# Substitutions in a nanobody directed at PilZ

The target was the pilus assembly protein PilZ from Myxococcia, possibly a single domain of it.

Target sequence: MGDRRDSPRIPLALLVRYPEVGGSFEERGGDVGLGGVYFEERFEPQGAGVELRFKLPTLQEEVRCLGEILRVSDEGEGVFGVHARFEELPSETERALARFIDDNELSRS

Starting nanobody, numbered sequentially along the chain: QVQLVESGGGLVQAGGSLRLSCAASGSISSIAVIGWYRQAPGKQRELVAAILRRGRTYYADSVKGRFTLSRDNAKNTVYLQMNSLKPEDTAVYYCNVAGLSSYWGQGTQVTVSS

Computed backbone of the complex, before any changes:
Amino acid sequence: MGDRRDSPRIPLALLVRYPEVGGSFEERGGDVGLGGVYFEERFEPQGAGVELRFKLPTLQEEVRCLGEILRVSDEGEGVFGVHARFEELPSETERALARFIDDNELSRS
Amino acid sequence: QVQLVESGGGLVQAGGSLRLSCAASGSISSIAVIGWYRQAPGKQRELVAAILRRGRTYYADSVKGRFTLSRDNAKNTVYLQMNSLKPEDTAVYYCNVAGLSSYWGQGTQVTVSS
Repeated sequence: MGDRRDSPRIPLALLVRYPEVGGSFEERGGDVGLGGVYFEERFEPQGAGVELRFKLPTLQEEVRCLGEILRVSDEGEGVFGVHARFEELPSETERALARFIDDNELSRS
Repeated sequence: QVQLVESGGGLVQAGGSLRLSCAASGSISSIAVIGWYRQAPGKQRELVAAILRRGRTYYADSVKGRFTLSRDNAKNTVYLQMNSLKPEDTAVYYCNVAGLSSYWGQGTQVTVSS
């Protein structure tokens, strides 16, 4: 397994919802990479799953998928960083994500 | 929906500085991610910097260490401070909601002479 800290991440608005809570999807700022997402929260998630929706310019349909929360970091000032991997993405979605990342690569600072 | 308008471009010598502004018609605290993009003649528009609502910033390698994003929620404005400018930074600069907006403003021209 390679080191994923340096993997390309593209900042993107995400819609998130937690299966155990339900309700409306809420917009969060974050980033997306080939294997998953990062997003900012105001609380520590209680479960291991998150529902994700986001749009890529390289794909006509909105991406809708599940993520597994791997880590929650305390970033101070009441902000928690949630790191989740994609459970499973269709091949078309994976290719569209790869093209999006290639076109827009940035590093977090 | 919040409108974003760019300003602050101009002509500057290499090594100089400019500060671009991205002014919102409403509260920028409601916008999850704001990105700065640039497009040089004959090239595709590229994302060069972005800032999340809670302040985390992202930079393209070509501008990292020279460009700095900040936001002023009281003025509903995001700033891009561009230092150590190079001729390669010459482009029209745009700010937009990162990822999903199809609307692009007129942008603000930055021209860096050698």

All structures and effects on binding described here were computed, and none was measured.

Design 1. Three substitutions were made in the starting nanobody: arginine 53 to asparagine and tyrosine 58 to phenylalanine in CDR2, and glycine 99 to leucine in CDR3. The design scored below the starting sequence, which remained the incumbent. Phe58 still lay against target Pro11, Asp31, Leu106 and Arg108, but without a hydroxyl it lost the hydrogen bond to Asp31. Asn53 removed a positive charge near target Arg28, and Leu99 made nonpolar contact with target Leu12, Pro57 and Phe100. Since both of these changes looked benign, the missing hydrogen bond was a plausible cause, although it was not tested alone.

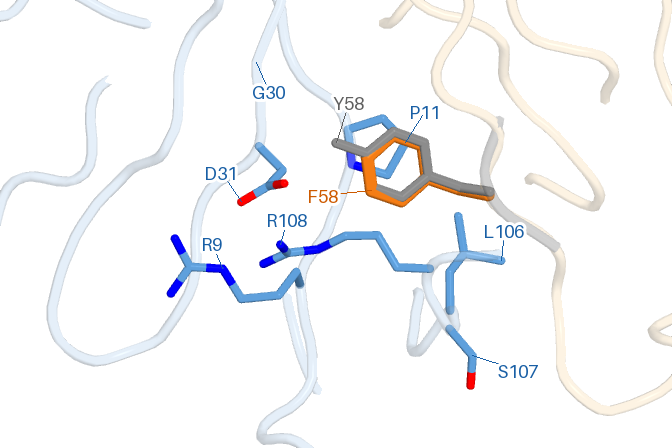
Tyrosine 58 to phenylalanine near target Pro11, Asp31, Leu106 and Arg108, with the old side chain gray, the new one orange and target residues blue. The close-ups each come from a single predicted structure, whose polar contacts are dashed; the text counts only contacts that most of the models share.

Design 2. Valine 33 in CDR1 and arginine 56 in CDR2 were each changed to phenylalanine. The result was far inferior by the score, and no reliable binding mode was predicted. Val33 had fitted against target Leu12, Ala13 and Gly29, where a ring may have been too large. Arg56 had formed a hydrogen bond with target Tyr38 and a salt bridge with Glu75, neither of which a phenyl group could supply.

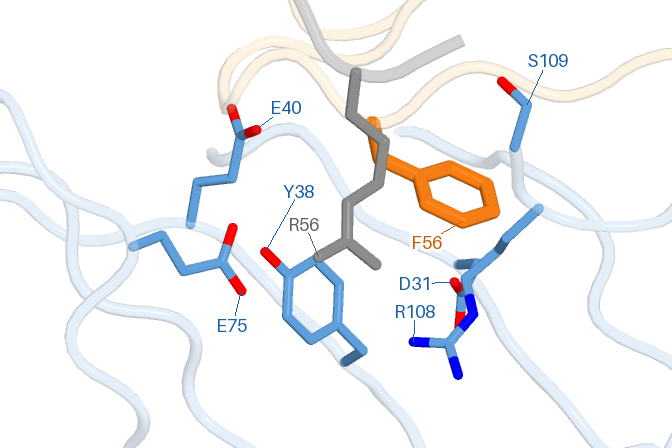
Arginine 56 to phenylalanine, overlaid on the earlier pose, near target Tyr38, Glu75 and Arg108.

Design 3. CDR2 received arginine 56 to asparagine, tyrosine 58 to histidine and tyrosine 59 to glycine. This combination scored far below the incumbent and could not be placed on the target with confidence. The shorter Asn56 and His58 may have failed to reach target Tyr38 and Asp31, respectively. Gly59 removed the ring that had rested on target Ser109, and may have loosened the backbone that had bonded to Ser107.

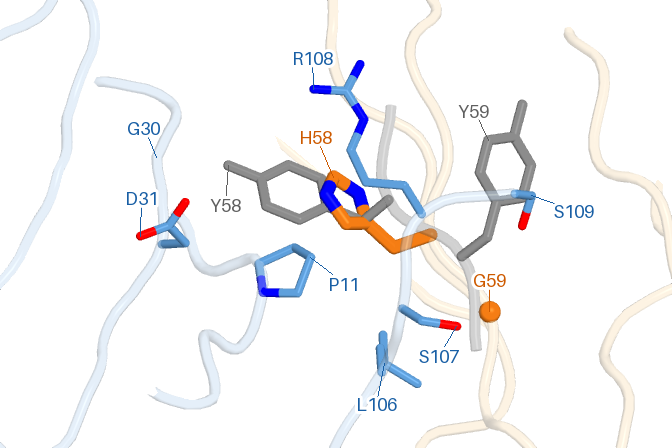
Tyrosine 58 to histidine and tyrosine 59 to glycine, with target Pro11, Asp31, Ser107 and Ser109.

Design 4. A single substitution was made in CDR2, leucine 52 to lysine. By the score it was greatly inferior, and the model found no convincing complex. Leu52 had covered target Gly29 and Gly30 and touched Glu40. Glycines leave a strand's backbone exposed as a flat surface, well suited to a branched hydrocarbon. Lysine probably fitted it poorly, and the acidic residues nearby did not rescue the positive charge.

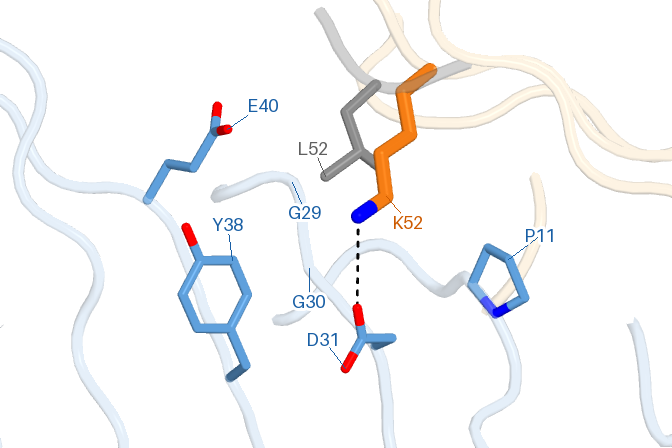
Leucine 52 to lysine beside target Gly29, Gly30, Asp31 and Glu40.

Design 5. Alanine 32 to histidine in CDR1 was paired with tyrosine 58 to glutamate. The pair scored well below the incumbent, with no dependable placement on the target. Glu58 would have withdrawn the ring from target Pro11 and brought a negative charge toward Asp31. His32 added bulk where alanine had met target Glu27, and its share in the loss could not be separated.

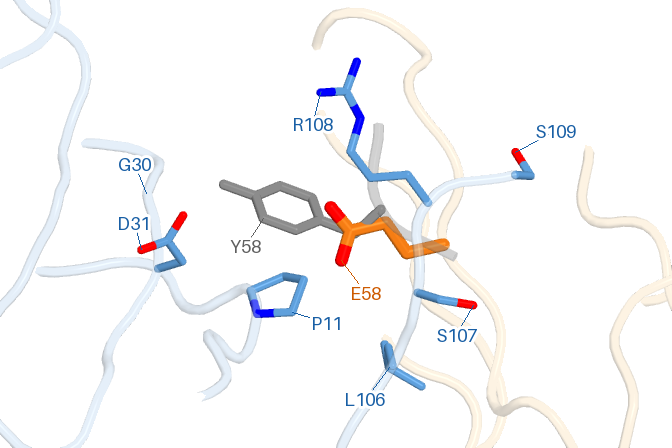
Tyrosine 58 to glutamate among target Pro11, Asp31, Leu106 and Arg108.

Design 6. The substitutions were threonine 57 to lysine and tyrosine 58 to serine, both in CDR2. The design was markedly inferior by the score, and its orientation on the target was unresolved. Thr57 had been hydrogen-bonded to the target's terminal Ser109. Ser58 retained a hydroxyl but lacked the ring that had covered target Pro11 and carried that hydroxyl out to Asp31, which suggested that a hydroxyl alone might not suffice.

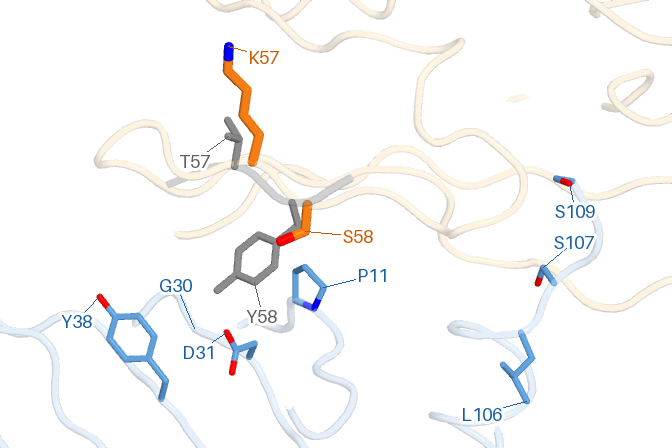
Tyrosine 58 to serine and threonine 57 to lysine, with target Pro11, Asp31 and Ser109.

Design 7. Leucine 52 to serine was combined with glycine 99 to tryptophan. The variant scored far below the incumbent and yielded no trustworthy pose. Serine would have left target Gly29 and Gly30 largely uncovered, consistent with the need for leucine inferred from design 4. Gly99 had only grazed target Leu12 and Lys55, and a large indole there may also have caused crowding.

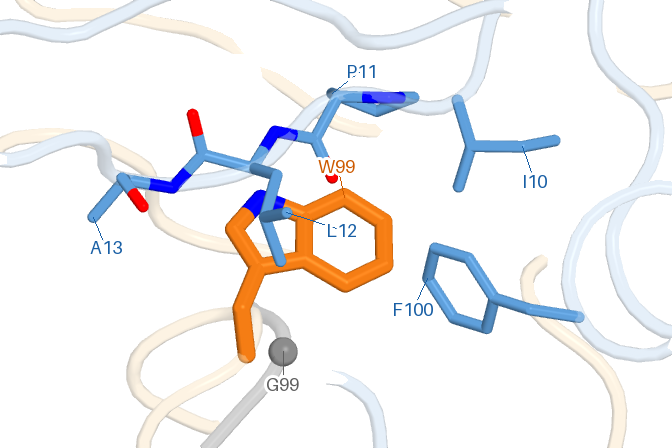
Glycine 99 to tryptophan, overlaid on the earlier pose, near target Pro11, Leu12, Ala13 and Phe100.

Design 8. One CDR2 residue was changed, arginine 54 to glycine. The design was far superior by the score and became the incumbent. Arg54 had lain against target Glu40, Arg42 and Val79, with its positive charge close to that of Arg42. Gly54 gave up the side-chain contacts but kept the backbone hydrogen bond to Glu40. The predicted gain probably reflected relief of repulsion or crowding, or glycine's freedom to adopt backbone angles that strain other residues.

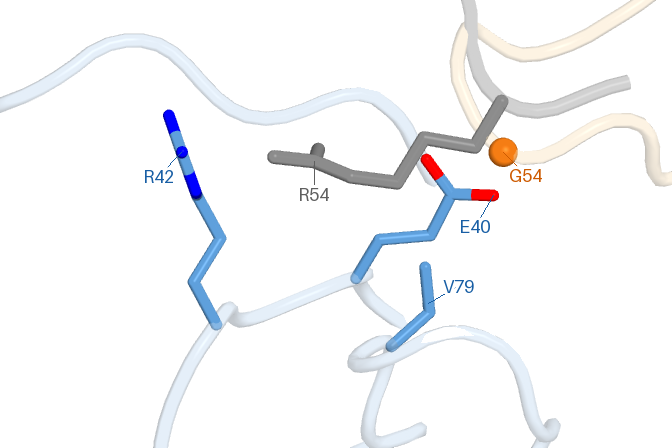
Arginine 54 to glycine beside target Glu40, Arg42 and Val79.

Design 9. The next substitutions were alanine 32 to proline, threonine 57 to isoleucine and tyrosine 59 to phenylalanine. Together they scored above the incumbent and were carried forward. Pro32 touched target Glu27 as alanine had, and may have stiffened CDR1. Positions 57 and 59 had lacked stable target contacts in design 8. Now Ile57 paired its backbone with that of target Ser109, Phe59 did likewise with Ser107, and both lay against Ser109. Binder Leu52 also reached target Tyr38. No single substitution could be credited.

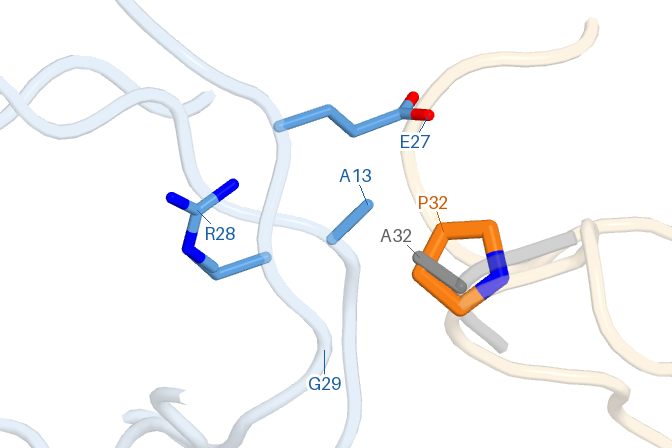
Alanine 32 to proline, with target Ala13, Glu27, Arg28 and Gly29.

Design 10. Glycine 54 to glutamine and glycine 55 to threonine were introduced together. The outcome was far inferior to the incumbent by the score. Gln54 kept the backbone bond to target Glu40, touched Val79 and hydrogen-bonded to Arg42. Thr55 bonded to Glu40, which glycine had scarcely reached. Binder Pro32 gained contact with target Ala13, while Leu52 lost Tyr38. The added bonds did not explain the decline, and one inference was that this loop needed glycine to take its preferred shape.

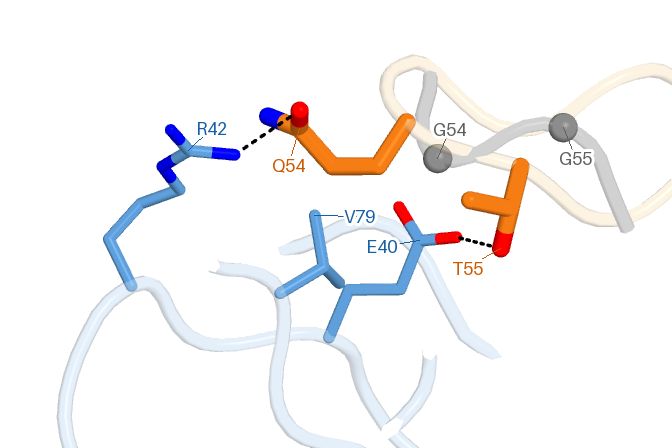
Glycine 54 to glutamine and glycine 55 to threonine near target Glu40, Arg42 and Val79.

Design 11. Position 59 received the substitution phenylalanine 59 to tyrosine. It scored about level with the incumbent, and Phe59 was retained. Both residues made the backbone bond to target Ser107 and rested on Ser109, so the hydroxyl appeared to matter little here.

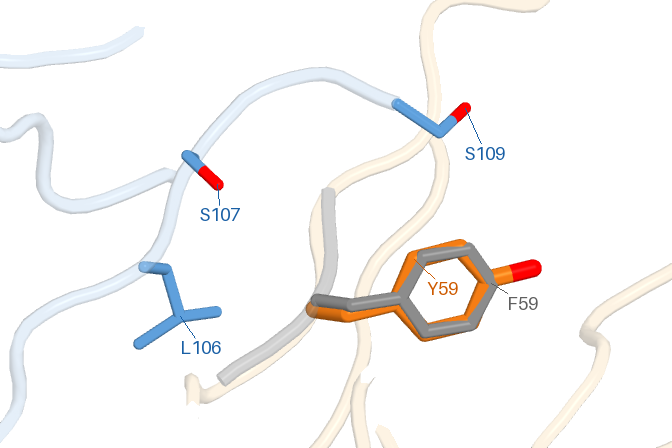
Phenylalanine 59 to tyrosine alongside target Leu106, Ser107 and Ser109.

Design 12. The sole substitution was isoleucine 57 to glutamate. The score was essentially unchanged, and Ile57 stayed. Glu57 no longer lay against target Ser109 but preserved the backbone pairing with it. Elsewhere, binder Arg53 approached the like charge of target Arg42, and binder Ala98 touched target Leu12. Tolerance of such different side chains suggested that position 57 acted mainly through its backbone.

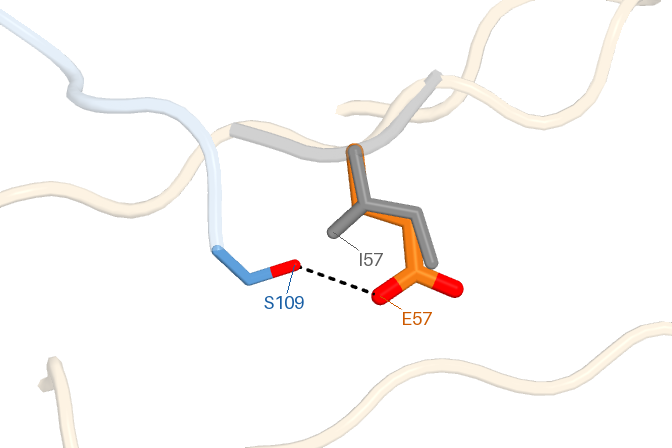
Isoleucine 57 to glutamate next to target Ser109.

Design 13. In CDR3, alanine 98 to glutamine accompanied glycine 99 to lysine. This design proved superior by the score and replaced the incumbent. Ala98 had bonded backbone to backbone with target Ala13, whereas Gln98 reached that backbone with its side-chain amide and also lay against Leu12. Lys99 only brushed target Glu27, but the nanobody shifted so that its Leu100 formed a backbone hydrogen bond to that residue. Binder Leu47 lost contact with target Leu106, and binder Arg56 drew away from the like-charged Arg108. The predicted gain may have come from the whole repositioning as much as from either new side chain.

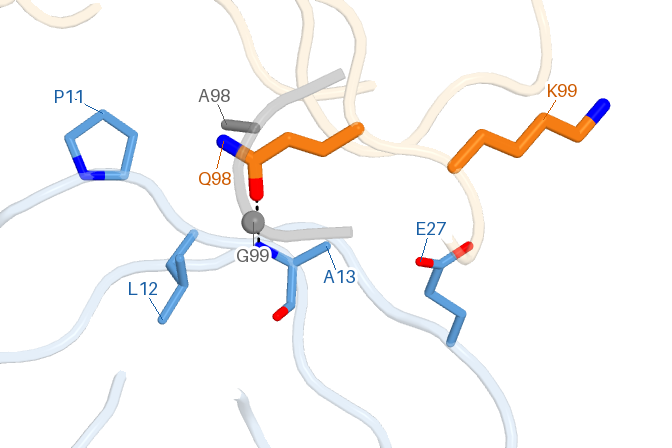
Alanine 98 to glutamine and glycine 99 to lysine, with target Leu12, Ala13 and Glu27.

Design 14. The substitution was tyrosine 58 to aspartate. It scored far below the incumbent. Asp58 still touched target Pro11, but the hydrogen bond to Asp31 gave way to two carboxylates in close proximity. A new salt bridge from binder Arg56 to Asp31 did not compensate. This single change supported the inference that position 58 needed a ring bearing a hydrogen-bond donor, as well as the avoidance of negative charge.

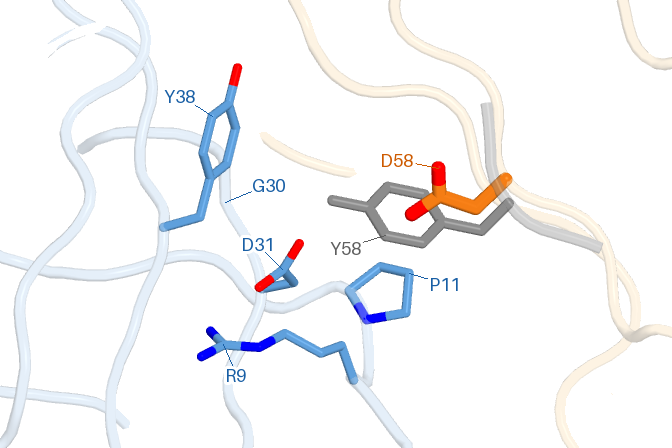
Tyrosine 58 to aspartate near target Arg9, Pro11, Asp31 and Tyr38.

Design 15. Alanine 50 to valine in CDR2 was joined with glutamine 98 to glycine. By the score, the pair was much inferior. Val50 touched target Pro11 as alanine had, though with more bulk. Gly98 bonded backbone to backbone with target Ala13 but left Leu12. The nanobody shifted, and its Leu100 lost hold of target Glu27, a loss apparently not offset by new contacts with target Arg28, Gly29 and Leu106. Either substitution could have driven the movement.

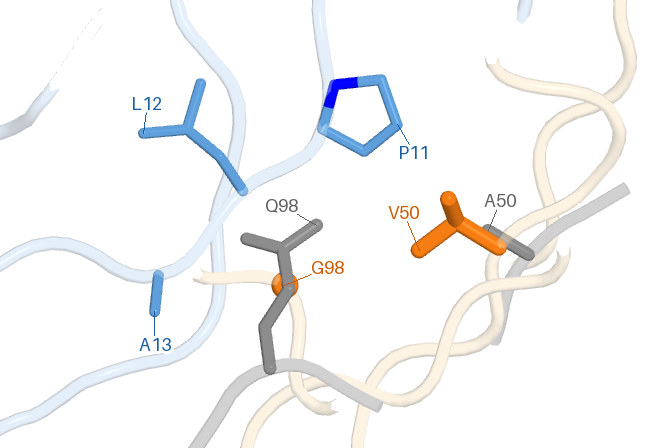
Glutamine 98 to glycine and alanine 50 to valine, with target Pro11, Leu12 and Ala13.

Design 16. The substitutions were proline 32 to alanine, glycine 54 to arginine and glutamine 98 to alanine, each restoring a starting residue. The design scored far below the incumbent. Ala32 still met target Glu27, Arg54 again lay against Glu40 and Val79, and Ala98 kept only a backbone bond to Ala13. Binder Lys99 gained a salt bridge to Glu27, but Leu100 lost its contacts there. Arg54 was suspect in light of design 8, yet it showed no close approach to target Arg42 here, so repulsion alone seemed an incomplete account of its cost.

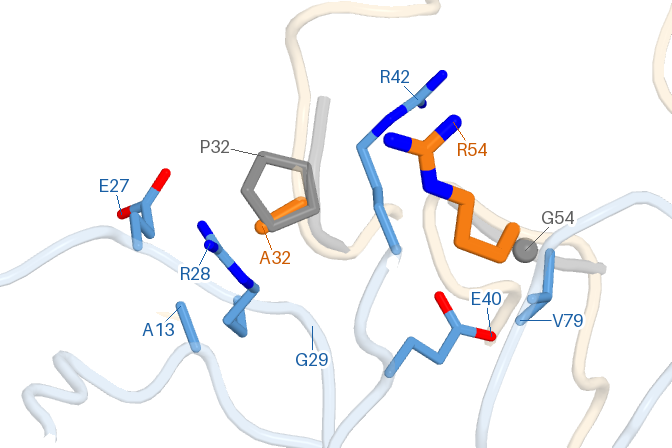
Glycine 54 to arginine and proline 32 to alanine, with target Glu27, Glu40, Arg42 and Val79.

Design 13 was the best overall, scoring far above the start with a confidently predicted interface. It carried Pro32, Gly54, Ile57, Phe59, Gln98 and Lys99.

Final sequence: QVQLVESGGGLVQAGGSLRLSCAASGSISSIPVIGWYRQAPGKQRELVAAILRGGRIYFADSVKGRFTLSRDNAKNTVYLQMNSLKPEDTAVYYCNVQKLSSYWGQGTQVTVSS

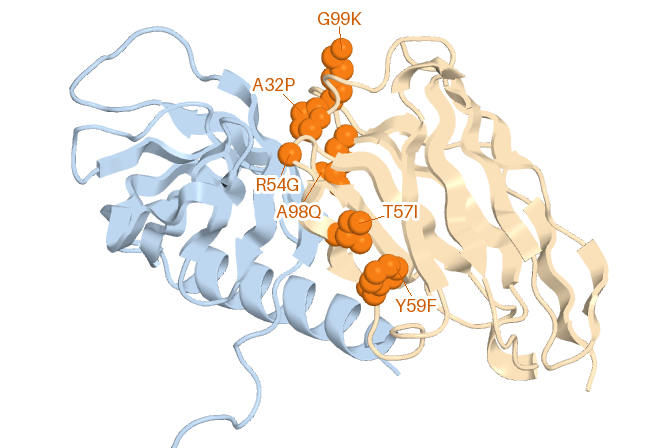
The final complex, with the target pale blue, the nanobody pale orange and the side chains that differ from the start as orange spheres.

The predictions favored a binder that covered the target's exposed strands with closely fitting side chains. Binder Tyr58 supplied a ring for target Pro11 and a hydroxyl for Asp31, while binder Leu52 provided a nonpolar surface for Gly29, Gly30 and Tyr38. Glycine was preferred at binder position 54, where the backbone alone engaged target Glu40.

With less certainty, since they were changed only in combination, the predictions favored Arg56 as a long hydrogen-bonding partner for target Tyr38, compact residues at binder positions 32, 33 and 50, and glycine at 55. They also favored Gln98 with Lys99, which placed the glutamine against target Leu12 and Ala13 and brought binder Leu100 onto target Glu27. Binder positions 57 and 59 accepted some variation and were not among the steady contacts of the final model. The choices most clearly disfavored were an acidic residue at 58, lysine at 52 and a long side chain at 54, even where a variant offered new hydrogen bonds or salt bridges.